# Tuning a minibinder against a DUF1840 protein

The target is a DUF1840 domain-containing protein from Glaciimonas.

Target sequence: MLITFKCKASPDVTMYEHHVQRIFELLHKEAKIGVITAAETGPAIELLQGEIAKTTAHEKSAEVERDVVAHHGESGDDSGHETTERVAYAARTRPLLDMLIAANKAGNDILWGI

Starting binder sequence: GRTVIVDITYGGRRFRVRVFIDPDYPWVQYLIPLDPNDPDNVLIVNVRADGDDVEVYVIPPDDSDDRLRVRVRLQ

Structure prediction before any mutation:
Amino acid sequence: MLITFKCKASPDVTMYEHHVQRIFELLHKEAKIGVITAAETGPAIELLQGEIAKTTAHEKSAEVERDVVAHHGESGDDSGHETTERVAYAARTRPLLDMLIAANKAGNDILWGI
Amino acid sequence: GRTVIVDITYGGRRFRVRVFIDPDYPWVQYLIPLDPNDPDNVLIVNVRADGDDVEVYVIPPDDSDDRLRVRVRLQ
Repeated sequence: MLITFKCKASPDVTMYEHHVQRIFELLHKEAKIGVITAAETGPAIELLQGEIAKTTAHEKSAEVERDVVAHHGESGDDSGHETTERVAYAARTRPLLDMLIAANKAGNDILWGI
Repeated sequence: GRTVIVDITYGGRRFRVRVFIDPDYPWVQYLIPLDPNDPDNVLIVNVRADGDDVEVYVIPPDDSDDRLRVRVRLQ
């Protein structure tokens, strides 16, 4: 299920529900419909930054374990940057973090499900 | 602003999106439909400009990246 967050101070942010499920749990919010009020944005920023920091540390540990798995890249036959890596939690949630910061600065609510 | 060409291979299918980066916004988001009968089945393309650098993240509907390849070109 997709969730589109809307705020007057930001472009819309669309994310998969399973990528924001932890943040909803921490904020005691539901995925179907809800609001993060302007007053809640400061605490929400702190919670999301904490989750980013926690998952970043965990991802680095997993990278160390994967050092023993060698992948032979295919011969480069195209220009440009090519990747098969998973998108880090910090990168997946960055648009939502930016929305929270903009909402906090402007004193606006964040809405979804409507 | 800048135009970024994103070439994506996902599940044996190829997609090309042309993304314009508005300097007034830190992120641009584009949704590529994967199934016309399921509006929740998309590739989410997030593009961030950071000074001279451009970051592109493509997020598929599931956690598997086995068939996702992304190539980025600046225009």

Every structure and every effect on binding described here comes from computation, not from experiment.

## Mutant 1: P61V+D65P

Q: Binder loop residue P61 rests against target Y16, while D65 has no steady contact. Which is predicted to bind more strongly, P61V+D65P or the parent, meaning the best design so far?

A: Neither; they look equivalent, so the starting design remains the parent. V61 still meets Y16 and adds a backbone hydrogen bond to target H18. Either small nonpolar residue seems to suit this spot.

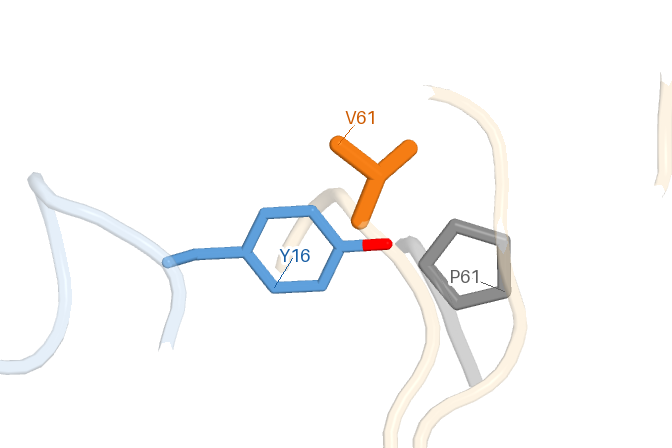
P61V beside target Y16, with the old side chain gray, the new one orange and the target blue. These views use one predicted model apiece and draw its polar contacts as dashes; only those that persist from model to model count as bonds in the text.

## Mutant 2: Y25F

Q: Binder loop residue Y25 lies against target P11. What is the expected outcome of Y25F?

A: Predicted binding is comparable, and the parent stays. F25 keeps the P11 contact, which suggests that the tyrosine hydroxyl contributes little.

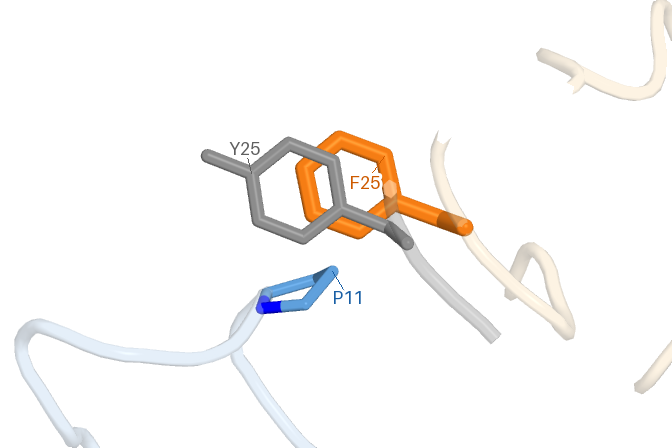
Y25F beside target P11.

## Mutant 3: R71T

Q: R71, on binder strand 6, touches target G80. Might R71T be expected to bind more poorly?

A: No; modelled binding is similar, and the parent is kept. T71 only grazes target H81 and E82. The binder shifts and its D63 gains a hydrogen bond to target H19, so the arginine contact may be either dispensable or compensated for.

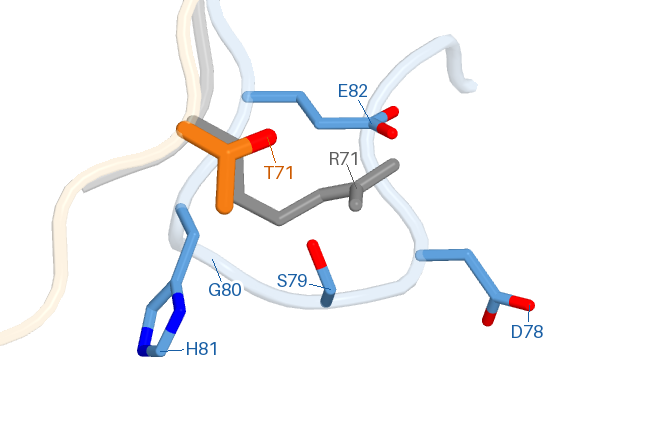
R71T with target D78, S79, G80, H81 and E82.

## Mutant 4: V42M+V70A

Q: V42, on binder strand 4, contacts target L2 and makes a backbone hydrogen bond to target Y16. V70, on strand 6, brushes target H81. Should we expect V42M+V70A to improve the binder?

A: No, expect no meaningful change; neither replacement is kept. M42 preserves both interactions, plausibly because it is also hydrophobic and the backbone bond needs no particular side chain. A70 still brushes H81.

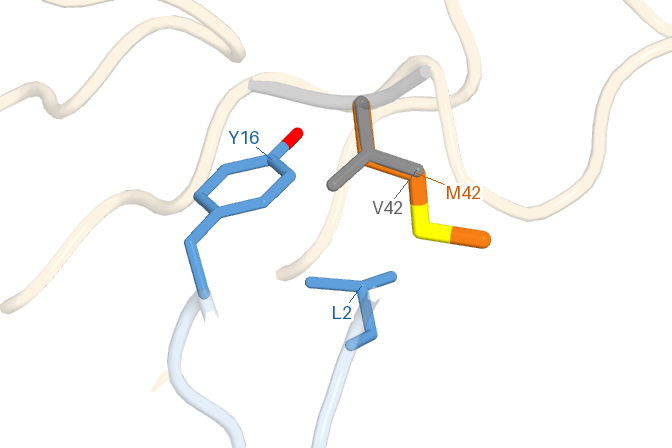
V42M with target L2 and Y16.

## Mutant 5: L31R

Q: L31, on binder strand 3, sits against T14 on a target strand. Does L31R favor binding or disfavor it?

A: The prediction disfavors it, so leucine stays. R31 still touches T14, and the contacts alone do not explain the decline. One possibility is that the charged group loses surrounding water without gaining a partner.

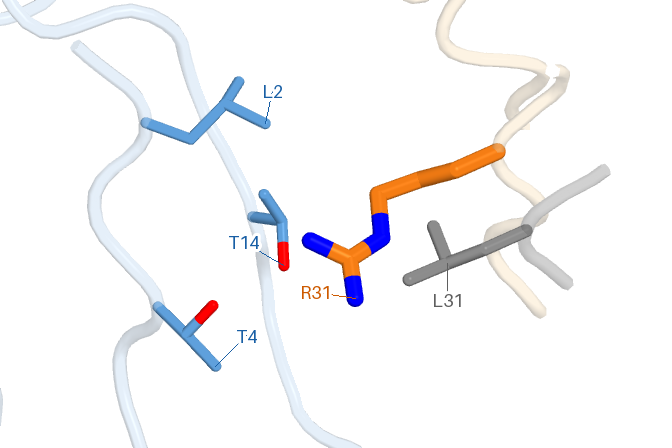
L31R with target L2, T4 and T14.

## Mutant 6: Q29L

Q: Q29, on binder strand 3, touches target T14 and hydrogen-bonds to its backbone. Could you say whether Q29L is likely to hurt the interaction?

A: Yes, it is predicted to hurt, and the parent stands. L29 contacts target V13, T14 and P95, but its side chain cannot hydrogen-bond. The added packing, even with new hydrogen bonds elsewhere, apparently fails to repay that loss.

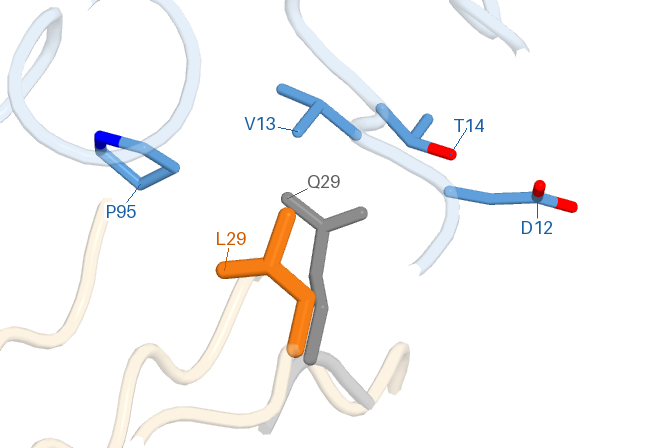
Q29L with target D12, V13, T14 and P95.

## Mutant 7: D62P

Q: Binder loop residue D62 makes no lasting contact with the target. Which is predicted to bind more strongly, D62P or the parent?

A: The mutant appears stronger in the model and becomes the parent. P62 nestles against target Y16 and H18. Proline probably offers these rings a nonpolar surface, and its restricted backbone may also steady the loop.

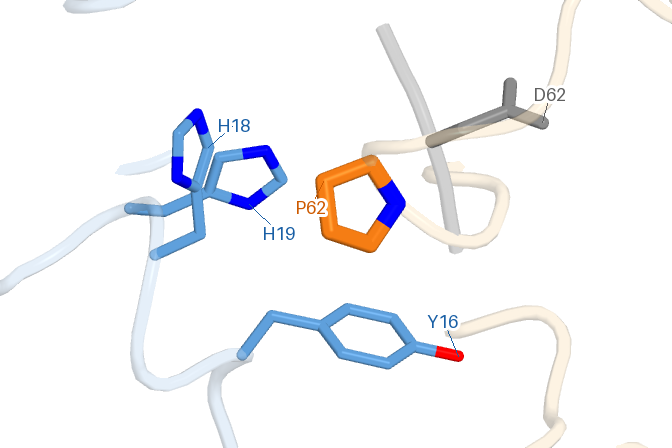
D62P with target Y16, H18 and H19, the old binder overlaid on the new pose.

## Mutant 8: L74D+Q75D

Q: L74, on binder strand 6, and the terminal Q75 both lack steady target contacts. What outcome is expected from L74D+Q75D?

A: Computed binding is comparable, so the parent is unchanged. D74 reaches target H72, while D75 finds no steady partner. This end of the binder seems peripheral.

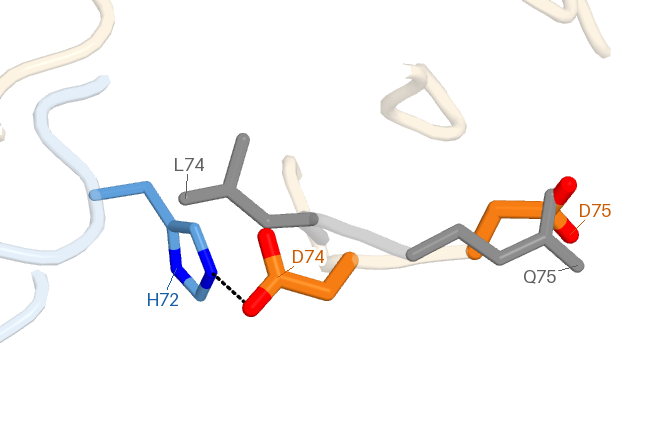
L74D+Q75D with target H72, the old binder overlaid on the new pose.

## Mutant 9: W27Y+Y57W

Q: W27, on binder strand 3, spans target P11, V13, P95 and D98. Y57, on strand 5, meets target V87 and A91. Might W27Y+Y57W be expected to bind more poorly?

A: Yes, poorer binding is expected, and the pair is dropped. Y27 retains only P95. W57 trades V87 for P95, still touches A91 and hydrogen-bonds to its backbone. Lost packing at 27 or extra bulk at 57 could be responsible; this mutant cannot separate them.

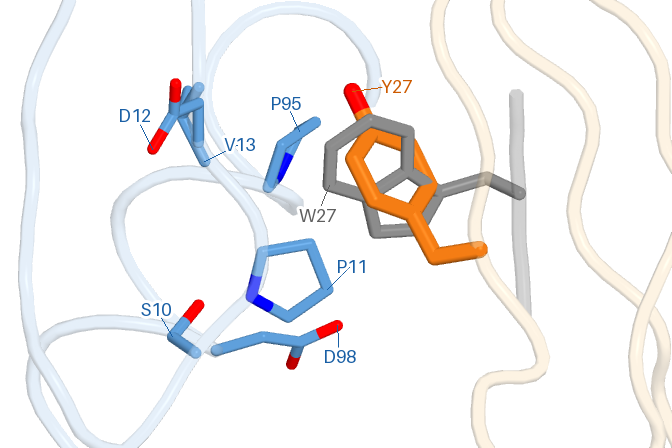
W27Y with target S10 through V13, P95 and D98.

## Mutant 10: W27F

Q: The parent's W27 still contacts target P11, V13, P95 and D98. If we introduce W27F alone, should we expect the binder to improve?

A: Yes, improvement is expected, and W27F joins D62P in the parent. F27 touches only P95, on a target helix. The binder shifts, its Q29 gains another hydrogen bond to target T14, and its Y25 and I59 release target P11 and V87, respectively.

The smaller ring may let the binder settle better against the target strand. Since Y27 gives up the same contacts, the previous decline more likely reflects its hydroxyl or W57 than lost packing.

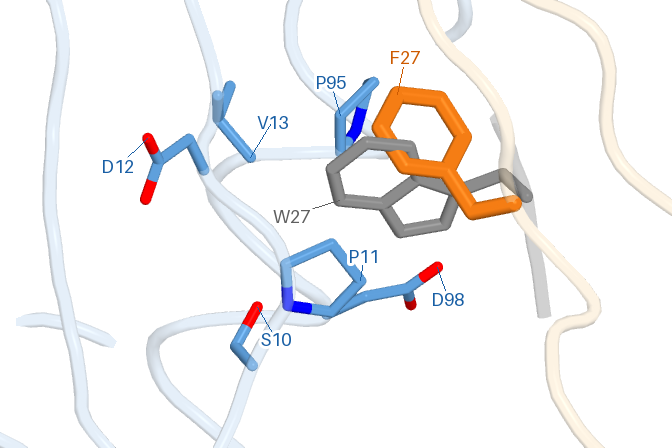
W27F with target S10 through V13, P95 and D98.

## Mutant 11: D40E+R67E

Q: In the binder's loops, D40 touches target M1 and L2 and makes a backbone hydrogen bond to target Y16, while R67 touches target T84. Does D40E+R67E favor binding or disfavor it?

A: Neither, the prediction suggests, and the parent stays. The pose shifts, but E40, a longer acid, preserves the old interactions. E67 loses T84, a contact that seems to matter little.

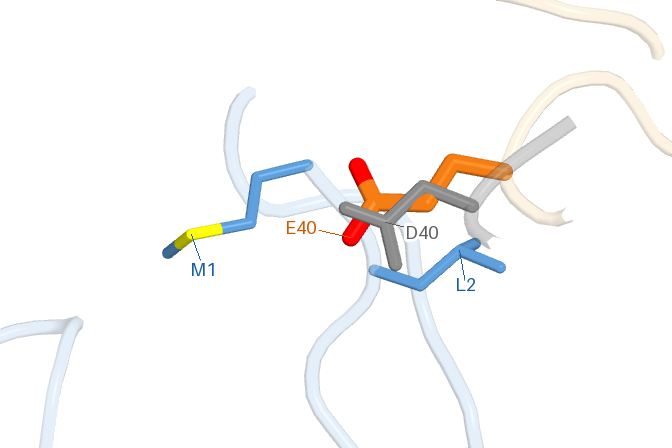
D40E with target M1 and L2.

## Mutant 12: R69N

Q: R69, on binder strand 6, only skims target T83 and T84. Can you tell whether R69N is likely to hurt?

A: No harm is predicted, nor any gain, so the parent is retained. N69 has no steady contact, but there is presumably little to lose.

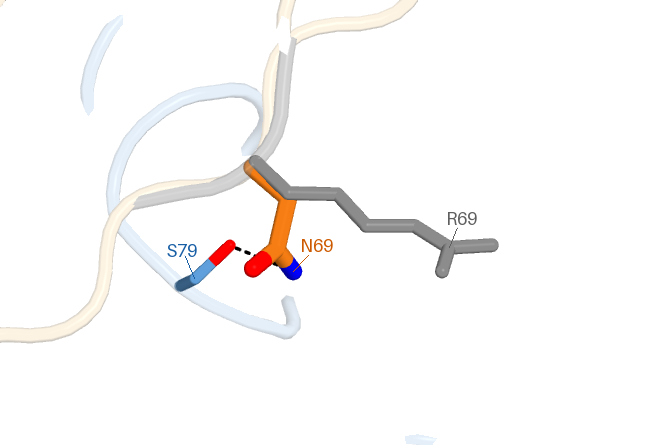
R69N with target S79, the old binder overlaid on the new pose.

## Mutant 13: I44Q

Q: I44, on binder strand 4, presses against target M15 and Y16. Which is predicted to bind more strongly, I44Q or the parent?

A: The parent, by a wide computed margin, so isoleucine stays. Q44 keeps Y16 and hydrogen-bonds to the backbone of target T14, but loses M15 as the pose shifts. A polar amide is probably a poor substitute for a branched hydrocarbon on this hydrophobic patch.

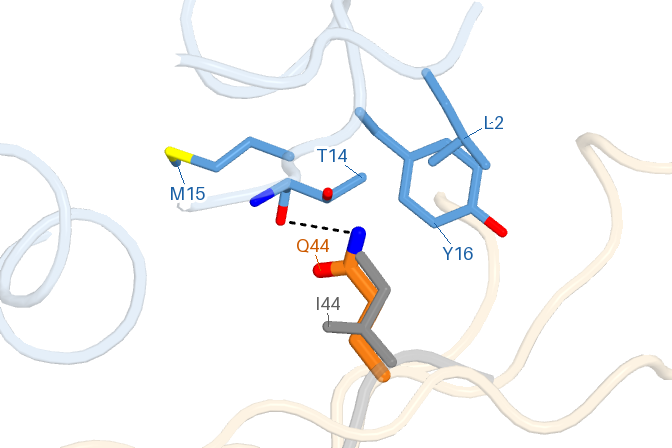
I44Q with target L2, T14, M15 and Y16.

## Mutant 14: N41R+Y57H

Q: Binder loop residue N41 grazes target Y16, and binder Y57 lies against target V87 and A91. What is the expected outcome of N41R+Y57H?

A: Predicted binding improves, and both replacements enter the parent. R41 still only grazes Y16, H57 keeps both neighbors, and binder D40 loses its contacts with target M1 and L2. These contacts do not explain the gain. A smaller ring may fit better at 57, but neither replacement can be credited alone.

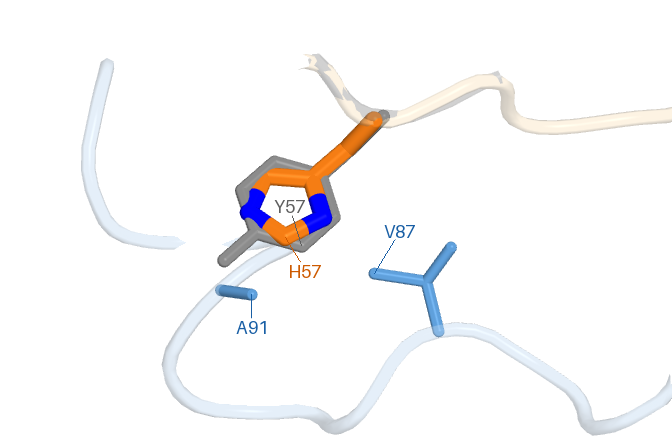
Y57H with target V87 and A91.

## Mutant 15: R69N

Q: In this parent, binder R69 forms a salt bridge with target E82. Might R69N now be expected to bind more poorly?

A: No; modelled binding is similar, and the parent carries on. N69 merely brushes target E82 and T83. Binder R67 also pairs with E82 in the parent, which may make the lost bridge redundant.

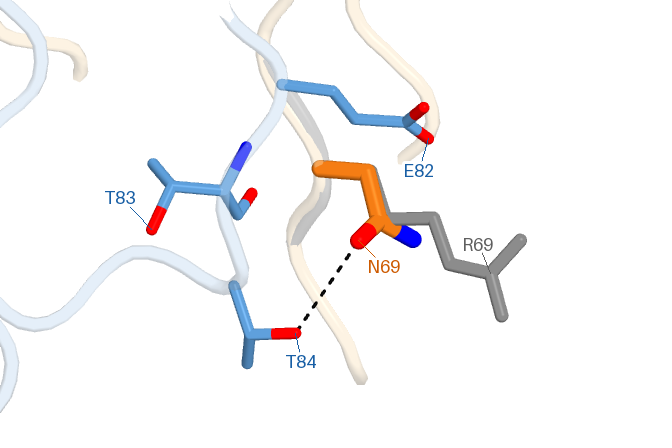
R69N with target E82, T83 and T84, the old binder overlaid on the new pose.

## Mutant 16: L31I+R69N

Q: Binder L31 contacts target T14, and binder R69 pairs with target E82. Should we expect L31I+R69N to improve the binder?

A: No, expect no meaningful change; neither is adopted. In a shifted pose, I31 keeps T14 and N69 just reaches target T83. Unlike arginine, isoleucine preserves the nonpolar character of position 31, which may be why it is tolerated.

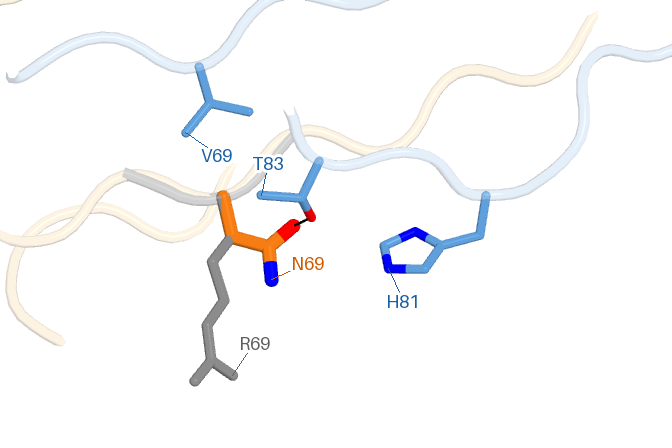
R69N with target V69, H81 and T83, the old binder overlaid on the new pose.

## Mutant 17: P62D+R67F

Q: Binder P62 rests on target Y16 and H18, and binder R67 forms a salt bridge with target E82. Does P62D+R67F favor binding or disfavor it?

A: The prediction strongly disfavors it, and the parent stands. The pose shifts, D62 has no steady contact, and uncharged F67 only brushes E82. The earlier gain from D62P suggests that losing proline contributes, though R67F may add to the cost.

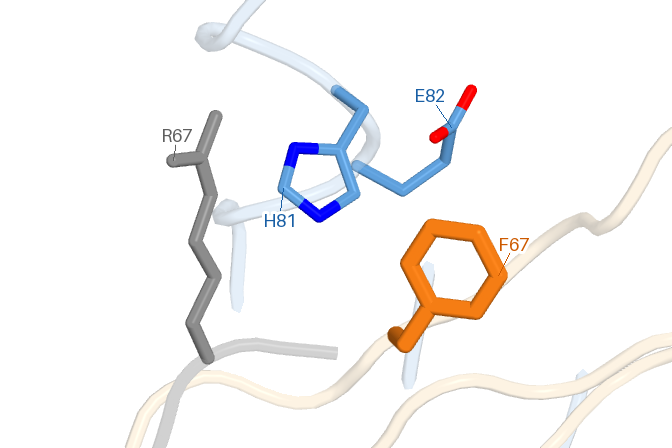
R67F with target H81 and E82, the old binder overlaid on the new pose.

## The final design: W27F+N41R+Y57H+D62P

Mutant 14 is the best design overall. It is predicted to bind far better than the start, with a confidently modelled interface.

Final binder sequence: GRTVIVDITYGGRRFRVRVFIDPDYPFVQYLIPLDPNDPDRVLIVNVRADGDDVEVHVIPPPDSDDRLRVRVRLQ

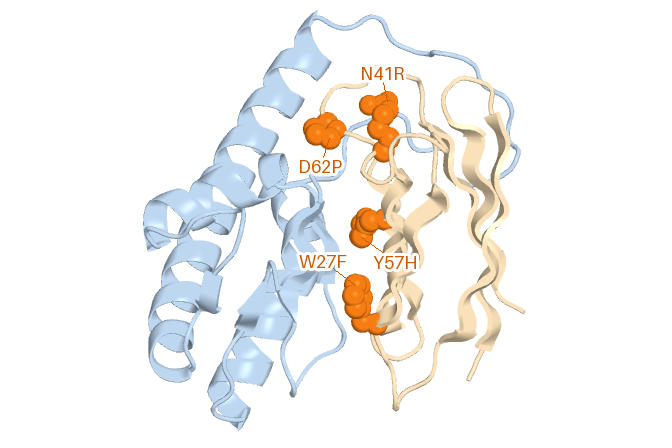
The final complex, with the target pale blue, the binder pale orange and the side chains that differ from the start as orange spheres.

## What this target wants from a binder

The predictions favor a binder anchored on the target strand from T14 to Y16. That means a hydrophobic side chain at binder position 44 against target M15 and Y16, a hydrogen-bonding glutamine at 29, and leucine or isoleucine at 31 beside target T14. Binder positions 40 and 42 supply backbone hydrogen bonds to Y16 and tolerate the conservative replacements tried.

Around this core, the predictions favor proline at binder position 62 against target Y16 and H18, and phenylalanine at 27 against target P95. Histidine at 57, facing target V87 and A91, is supported only together with binder R41. Binder positions 69, 71, 74 and 75 appear forgiving.

The predictions argue against glutamine at 44, arginine at 31, leucine at 29, aspartate at 62 and the W27Y+Y57W pair. An added contact is no guarantee of a gain: it seems more important to keep nonpolar side chains on the target's hydrophobic patches and a polar partner on the backbone of target T14.